Client: The target is a four-helix bundle protein from Bacteroides sp., and the stretch used here may be only one domain of it. Its sequence is: MMQNFEKLEVWQQARILVNDIYAITREFPEEERYGLTPQLRRAAISISSNIAEGAGRVSPKDQKHFFTMAFGSIYEVLSQIILSFDLGFINEDILQKIRTQIKTISGQLACLSSYIDKKINNSTPKP
The binder is a 63-residue minibinder, which starts as: SEEEALKEKRIKYLTKVFKEMGVSDDEIKEGLQGMSAETIAKIYNMAVKKLAGFPKFQKYAAQ
What does the binding site look like?

Consultant: It is a helical surface with a greasy stretch, including Phe71, Tyr75, Leu78 and Ile82, bordered by polar and charged residues such as Lys64, Glu76, Arg99, Lys103, Ser114 and Asp117. The starting binder lays Phe18 and Met21 from its first helix, and Ile43, Met46, Ala47 and Lys50 from its third, against that surface, while its Ser36 hydrogen-bonds to target Asp117. All of this, structures and outcomes alike, comes from a prediction model; no assay has measured any of it.

Client: Start with M21F. What happens when that methionine becomes an aromatic ring?

Consultant: Met21, in helix 1, packs against target Leu78, Ile102 and Ser106. The swap is expected to reduce affinity strongly, so the starting design stays the incumbent. The model cannot settle on a docked arrangement, so there are no new contacts to compare. Phe suits a greasy surface in principle, and the contacts don't explain the drop.

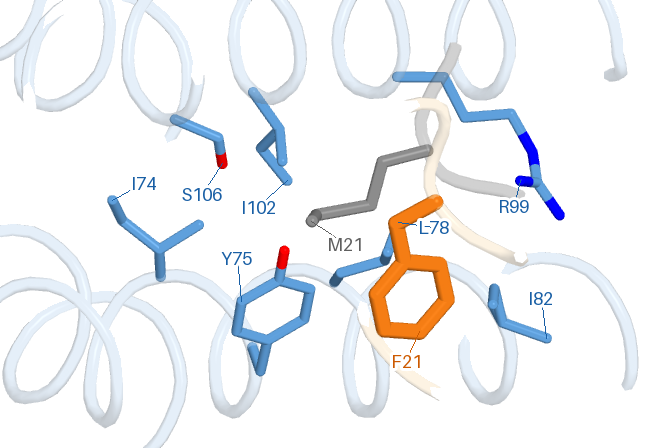
M21F in close-up, with the old side chain gray, the new one orange and target residues, including Leu78, Ile102 and Ser106, blue. Throughout, dashed lines are the polar contacts of just the one model drawn; only those that persist from model to model count as bonds in the text.

Client: Now three swaps together on the starting design: S24F, K42M and P55K. What do those positions do?

Consultant: Ser24, in a loop, and Pro55, in helix 4, have no steady target contact, while Lys42, in helix 3, packs on Thr68. Together the swaps are expected to enhance affinity, and this design becomes the incumbent. Phe24 comes lightly against Lys103, Met42 reaches both Lys64 and Thr68, and Lys55 still touches nothing steadily. Met21 also gains a backbone hydrogen bond to Arg99. An uncharged Met beside Lys64 probably suits the site better than a second lysine, but the gain can't be assigned to any one swap.

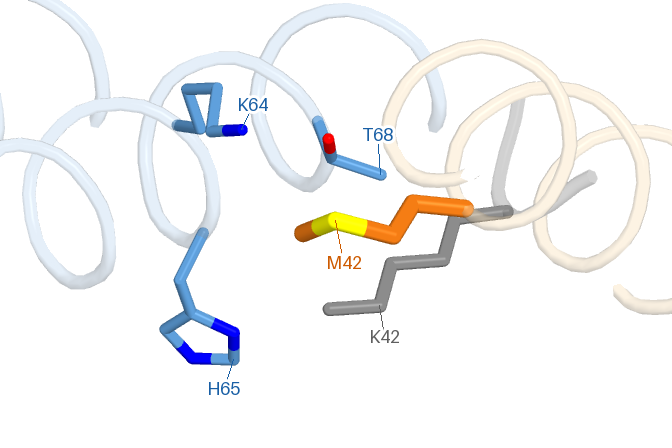
K42M in close-up, near target residues Lys64, His65 and Thr68.

Client: What if the new loop residue turns from aromatic to charged, F24K?

Consultant: Phe24 makes only light contact with Lys103. Even so, this single swap is expected to reduce affinity sharply, and the incumbent keeps Phe24. No reliable docked model emerges for Lys24. A likely factor is charge: the swap puts a positive side chain near the target's own lysine.

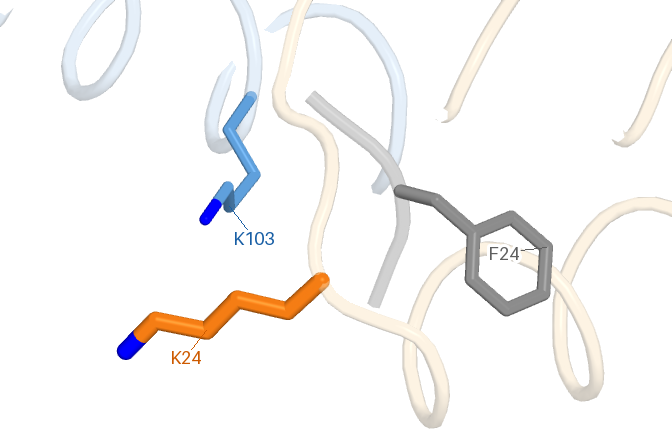
F24K in close-up, laid onto the earlier design's pose, near target residue Lys103.

Client: And a charge reversal in helix 3, K50E?

Consultant: In the incumbent, Lys50 packs on Gly72, Tyr75 and Glu76 and forms a salt bridge with Glu76. A large reduction in affinity is expected, so Lys50 stays. Glu50 still lies against Tyr75 and Glu76, but now two negative charges face each other. That repulsion, in place of a salt bridge, is the probable reason. Nearby, Met42 loses Lys64 and Leu51 loses Tyr75.

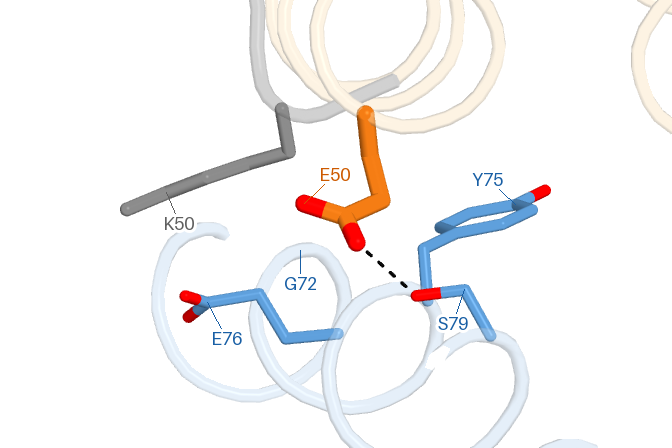
K50E in close-up, near target residues Gly72, Tyr75, Glu76 and Ser79.

Client: Try M21F again, this time on the incumbent with Phe24, Met42 and Lys55.

Consultant: Here Met21 packs on Leu78 and Ile82, and its backbone hydrogen-bonds to Arg99. This time the swap is expected to enhance affinity, and Phe21 joins the incumbent. It keeps every one of those contacts. A larger aromatic side chain may cover the greasy patch more fully, but the contact list doesn't show why the same swap fares so differently in the starting design.

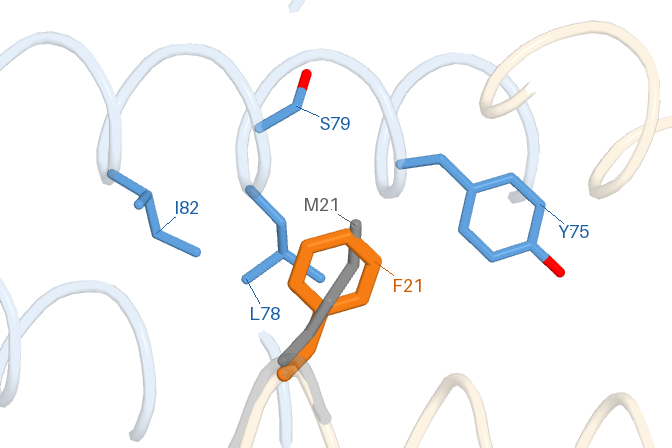
M21F in close-up on the later background, near target residues Tyr75, Leu78, Ser79 and Ile82.

Client: Next, a trio: I28A, G34E and I43V.

Consultant: Ile28 packs on Ser106, Gly34 gives a backbone hydrogen bond to Ser114, and Ile43 packs on Phe71. The combination is expected to reduce affinity severely and is dropped. Ala28 loses its steady contact, Glu34 only grazes Ser114 without the hydrogen bond, and Val43 still packs on Phe71. Lost contact at 28 and 34 probably contributes, though the swaps can't be separated.

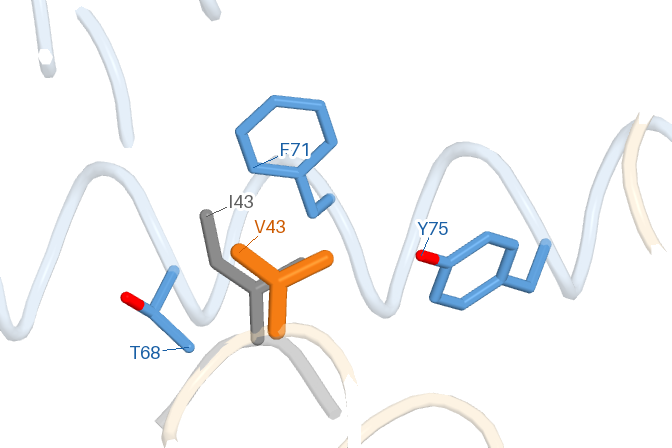
I43V in close-up, near target residues Thr68, Phe71 and Tyr75.

Client: Could a bigger side chain at Ala47 do more? Take A47F.

Consultant: Ala47, in helix 3, packs on Tyr75. Putting Phe there is expected to cut affinity heavily, so the alanine remains. Phe47 still packs on Tyr75, but Val23 loses Leu78 and Arg99, and Met42 loses Lys64. The likely reason is size: the bulky ring seems to disturb neighboring contacts more than it adds.

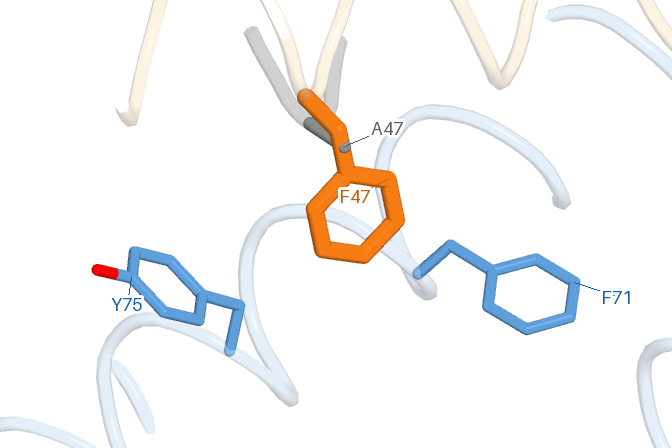
A47F in close-up, near target residues Phe71 and Tyr75.

Client: Then M35S, T39Q and I43R together?

Consultant: Met35 packs on Ala110, Ser113 and Ser114. Thr39 hydrogen-bonds to Lys64 and Asp117, and Ile43 packs on Phe71. Affinity is expected to fall a long way, and the incumbent is unchanged. Ser35 makes only slight contact with Ser114 and Asp117. Gln39 keeps its hydrogen bond to Asp117 and gains others to Ser113, but loses the one to Lys64; Arg43 still packs on Phe71. The smaller, polar Ser35 probably gives up useful packing, but no single swap can be blamed.

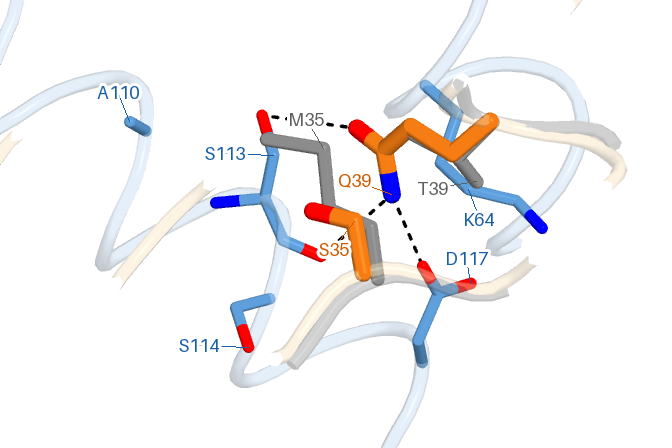
T39Q and M35S in close-up, near target residues Lys64, Ala110, Ser113, Ser114 and Asp117.

Client: Back to position 47, with a long, charged side chain: A47R.

Consultant: It starts from the same Ala47 packing on Tyr75. A47R is also expected to reduce affinity greatly, and Ala47 stays. The model offers no trustworthy placement for this design. Arg is much larger than Ala, so crowding is again a reasonable inference.

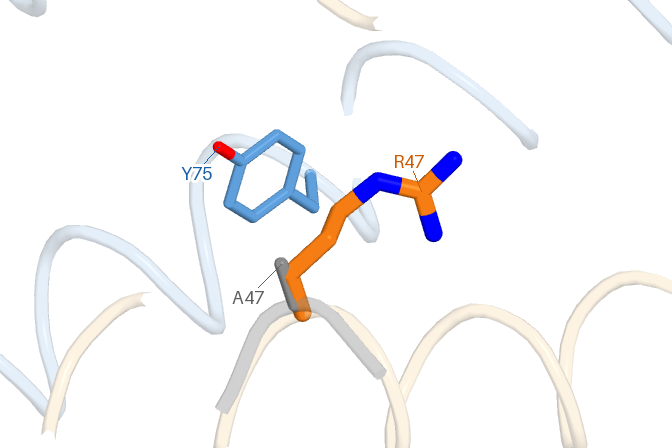
A47R in close-up, laid near target residue Tyr75.

Client: What about S36H, T39D and A47V as a set?

Consultant: Ser36 packs on Asp117 and hydrogen-bonds to it through both backbone and side chain. Thr39 hydrogen-bonds to Lys64 and Asp117, and Ala47 packs on Tyr75. The set is expected to reduce affinity by a wide margin, so none of it is kept. His36 retains only the backbone hydrogen bond. Asp39 gains a salt bridge with Lys64 but sits close to Asp117, a like charge that probably costs something. Val47 still packs on Tyr75. The individual effects remain unknown.

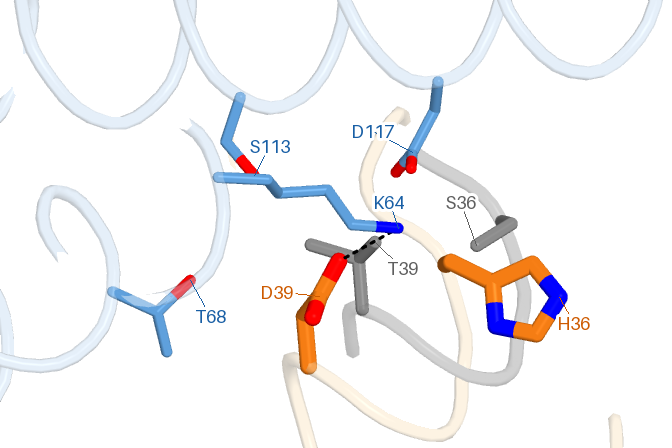
T39D and S36H in close-up, near target residues Lys64, Thr68, Ser113 and Asp117.

Client: Consider F21Y, D25E and S36I.

Consultant: Phe21 packs on Leu78 and Ile82, with its backbone bonded to Arg99; Asp25 packs on Lys103; Ser36 has its paired hydrogen bonds to Asp117. Together these swaps are expected to reduce affinity, plainly but less drastically than the previous set, and the incumbent stands. Tyr21 loses Ile82, Glu25 still packs on Lys103, and Ile36 loses the side-chain hydrogen bond. Added polarity at 21 and lost polarity at 36 both look unhelpful, but their shares can't be told apart.

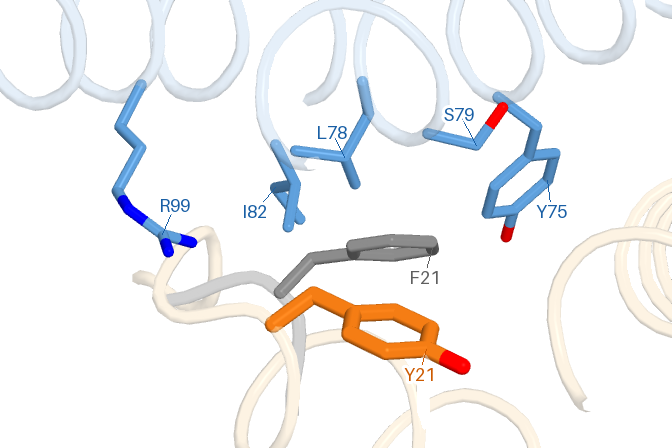
F21Y in close-up, near target residues Tyr75, Leu78, Ser79, Ile82 and Arg99.

Client: Does the charge at position 27 matter? Try E27K.

Consultant: Glu27, in helix 2, packs on Gly107 and Cys111. Reversing its charge is expected to leave affinity about where it was, and the incumbent keeps Glu27. Lys27 packs on the same two residues. Neither side chain has a charged partner here, which may be why the reversal matters so little.

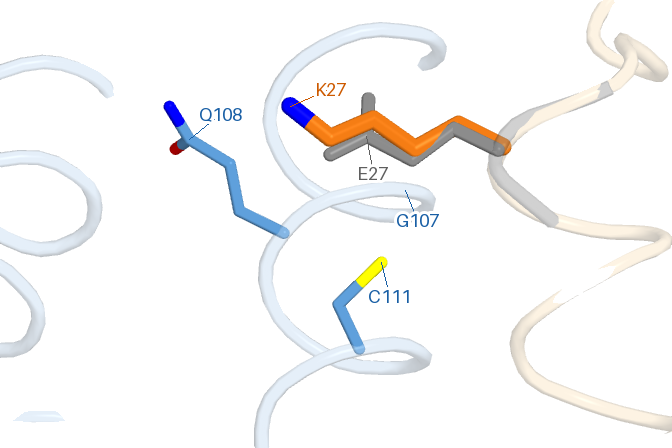
E27K in close-up, near target residues Gly107, Gln108 and Cys111.

Client: And D25P, G31F and K50M in one design?

Consultant: Asp25 packs on Lys103, Gly31 lies lightly against Ala110, Cys111 and Ser114, and Lys50 has its salt bridge with Glu76. A steep loss of affinity is expected, and the design is set aside. Its docking is too uncertain to read contacts from. Met50 can't form a salt bridge, which probably hurts, but the three swaps can't be untangled.

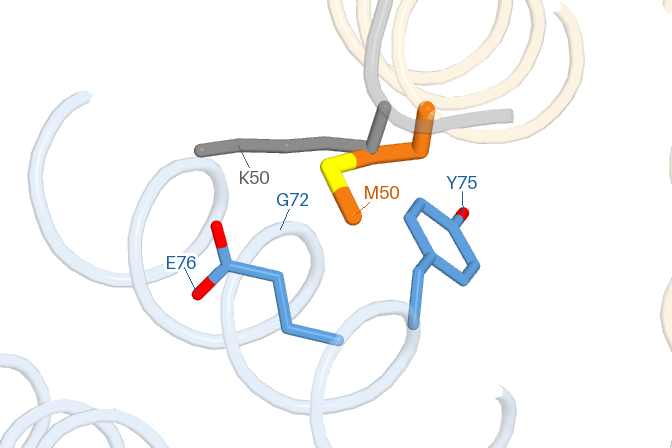
K50M in close-up, laid onto the earlier design's pose, near target residues Gly72, Tyr75 and Glu76.

Client: How about trimming a helix 3 methionine, M46V?

Consultant: Met46 packs on Thr68, Met69 and Gly72. The swap is expected to make no real difference to affinity, so Met46 is retained. Val46 keeps Thr68, loses Met69 and Gly72, and picks up Tyr75. Both side chains are greasy, and the exchange of contacts seems to balance out.

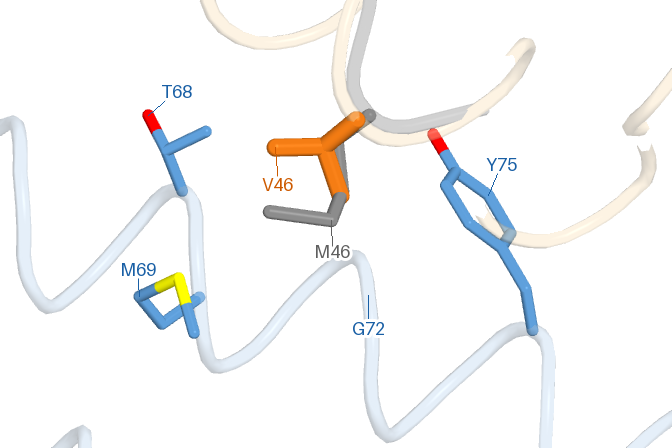
M46V in close-up, near target residues Thr68, Met69, Gly72 and Tyr75.

Client: Now a greasy residue made polar: I43N.

Consultant: Ile43 packs on Phe71. Replacing it with Asn is expected to enhance affinity, and Asn43 enters the incumbent. It gives up Phe71, but packs on Thr68 and hydrogen-bonds to it. Pairing a polar side chain with polar Thr68 is the likely benefit. Elsewhere, Val17 gains Tyr75 and Met35 loses Ser113.

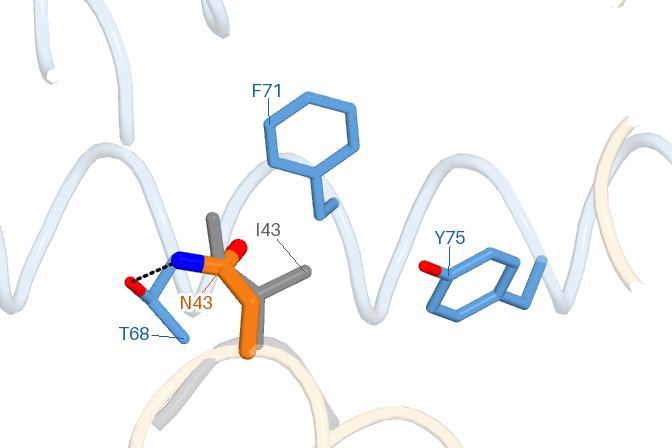
I43N in close-up, near target residues Thr68, Phe71 and Tyr75.

Client: On that incumbent, what do F21P, E38M and A47F do?

Consultant: Phe21 has its greasy contacts and backbone hydrogen bond, Glu38 just reaches Lys61, and Ala47 packs on Tyr75. The trio is expected to reduce affinity very substantially, and the incumbent holds. No dependable docked structure results. Proline often disrupts helices and lacks the backbone hydrogen that other residues have, so F21P is a plausible contributor, as is the bulk of Phe47.

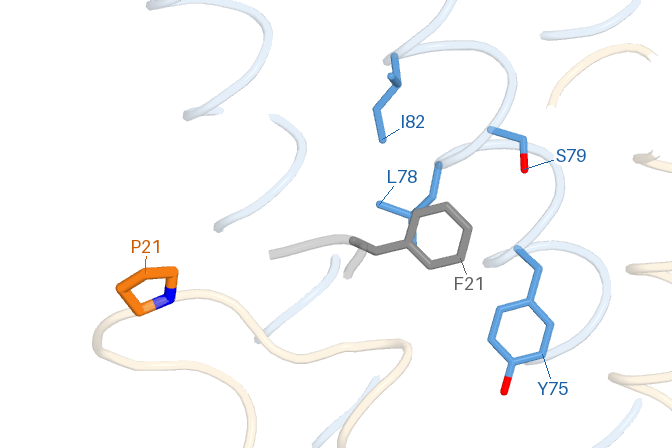
F21P in close-up, laid onto the earlier design's pose, near target residues Tyr75, Leu78, Ser79 and Ile82.

Client: Suppose position 27 loses most of its side chain, E27A.

Consultant: Glu27 still packs on Gly107 and Cys111. Affinity is expected to stay much the same, and Glu27 is kept. Ala27 holds on to Gly107 but loses Cys111. That contact apparently counts for little.

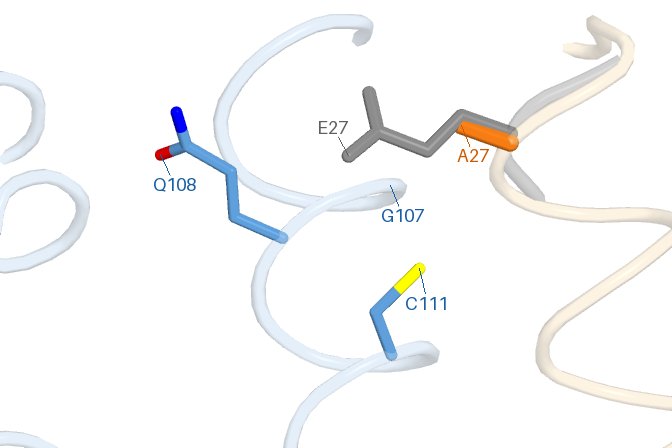
E27A in close-up, near target residues Gly107, Gln108 and Cys111.

Client: And L14F, at the edge of helix 1's contact?

Consultant: Leu14 only skims Tyr75. The swap is expected to be neutral for affinity, so Leu14 stays. Phe14 touches Tyr75 just as lightly. Leu51 gains Tyr75, while Val17 loses it and Met42 loses Lys64 and His65. Those changes may offset one another.

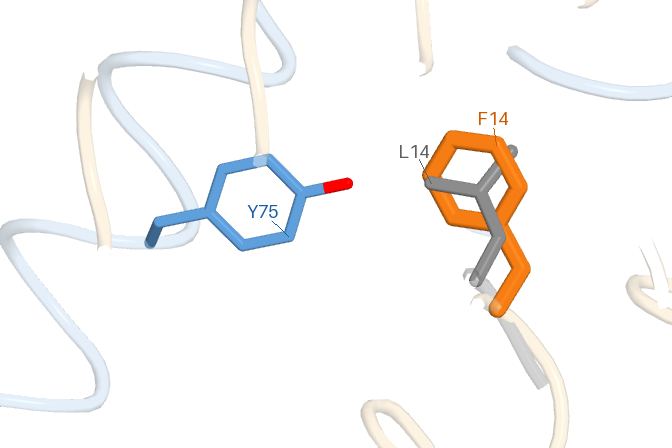
L14F in close-up, near target residue Tyr75.

Client: So which design comes out on top?

Consultant: The one that took in I43N. Relative to the start it carries M21F, S24F, K42M, I43N and P55K, and it is expected to bind far more strongly than the starting design. Its sequence is: SEEEALKEKRIKYLTKVFKEFGVFDDEIKEGLQGMSAETIAMNYNMAVKKLAGFKKFQKYAAQ

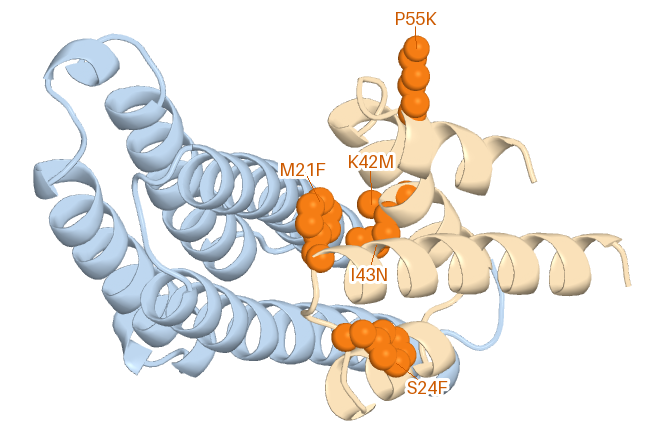
The whole final complex, with the target pale blue, the binder pale orange and the side chains that differ from the start shown as orange spheres.

Client: What does this target want from a binder?

Consultant: The predictions favor a greasy helix 1 face, with Phe18 against Phe71 and Tyr75, and Phe21 against Leu78 and Ile82. Phe21 depends on context, since the same swap is expected to hurt the starting design. At position 24 they favor Phe over Lys; Ser was never compared on its own.

In helix 3, position 47 wants to stay small: Phe and Arg are each expected to be costly alone, and Val appears only in a poor combination. Position 50 wants a positive charge to pair with Glu76, and Glu is the clear thing to avoid. Position 43 favors Asn, which can hydrogen-bond to Thr68, over Ile. Met42 suits the area around Lys64, though its own contribution was never isolated.

Along the other edge, the sensible course is to keep Gly34's backbone hydrogen bond to Ser114, Met35's packing, and the hydrogen bonds from Ser36 and Thr39 to Asp117. Designs that alter these are expected to do worse, but always with several swaps at once, so that advice is more tentative. Positions 14, 27 and 46 tolerate the swaps tried there, which leaves them free for other needs.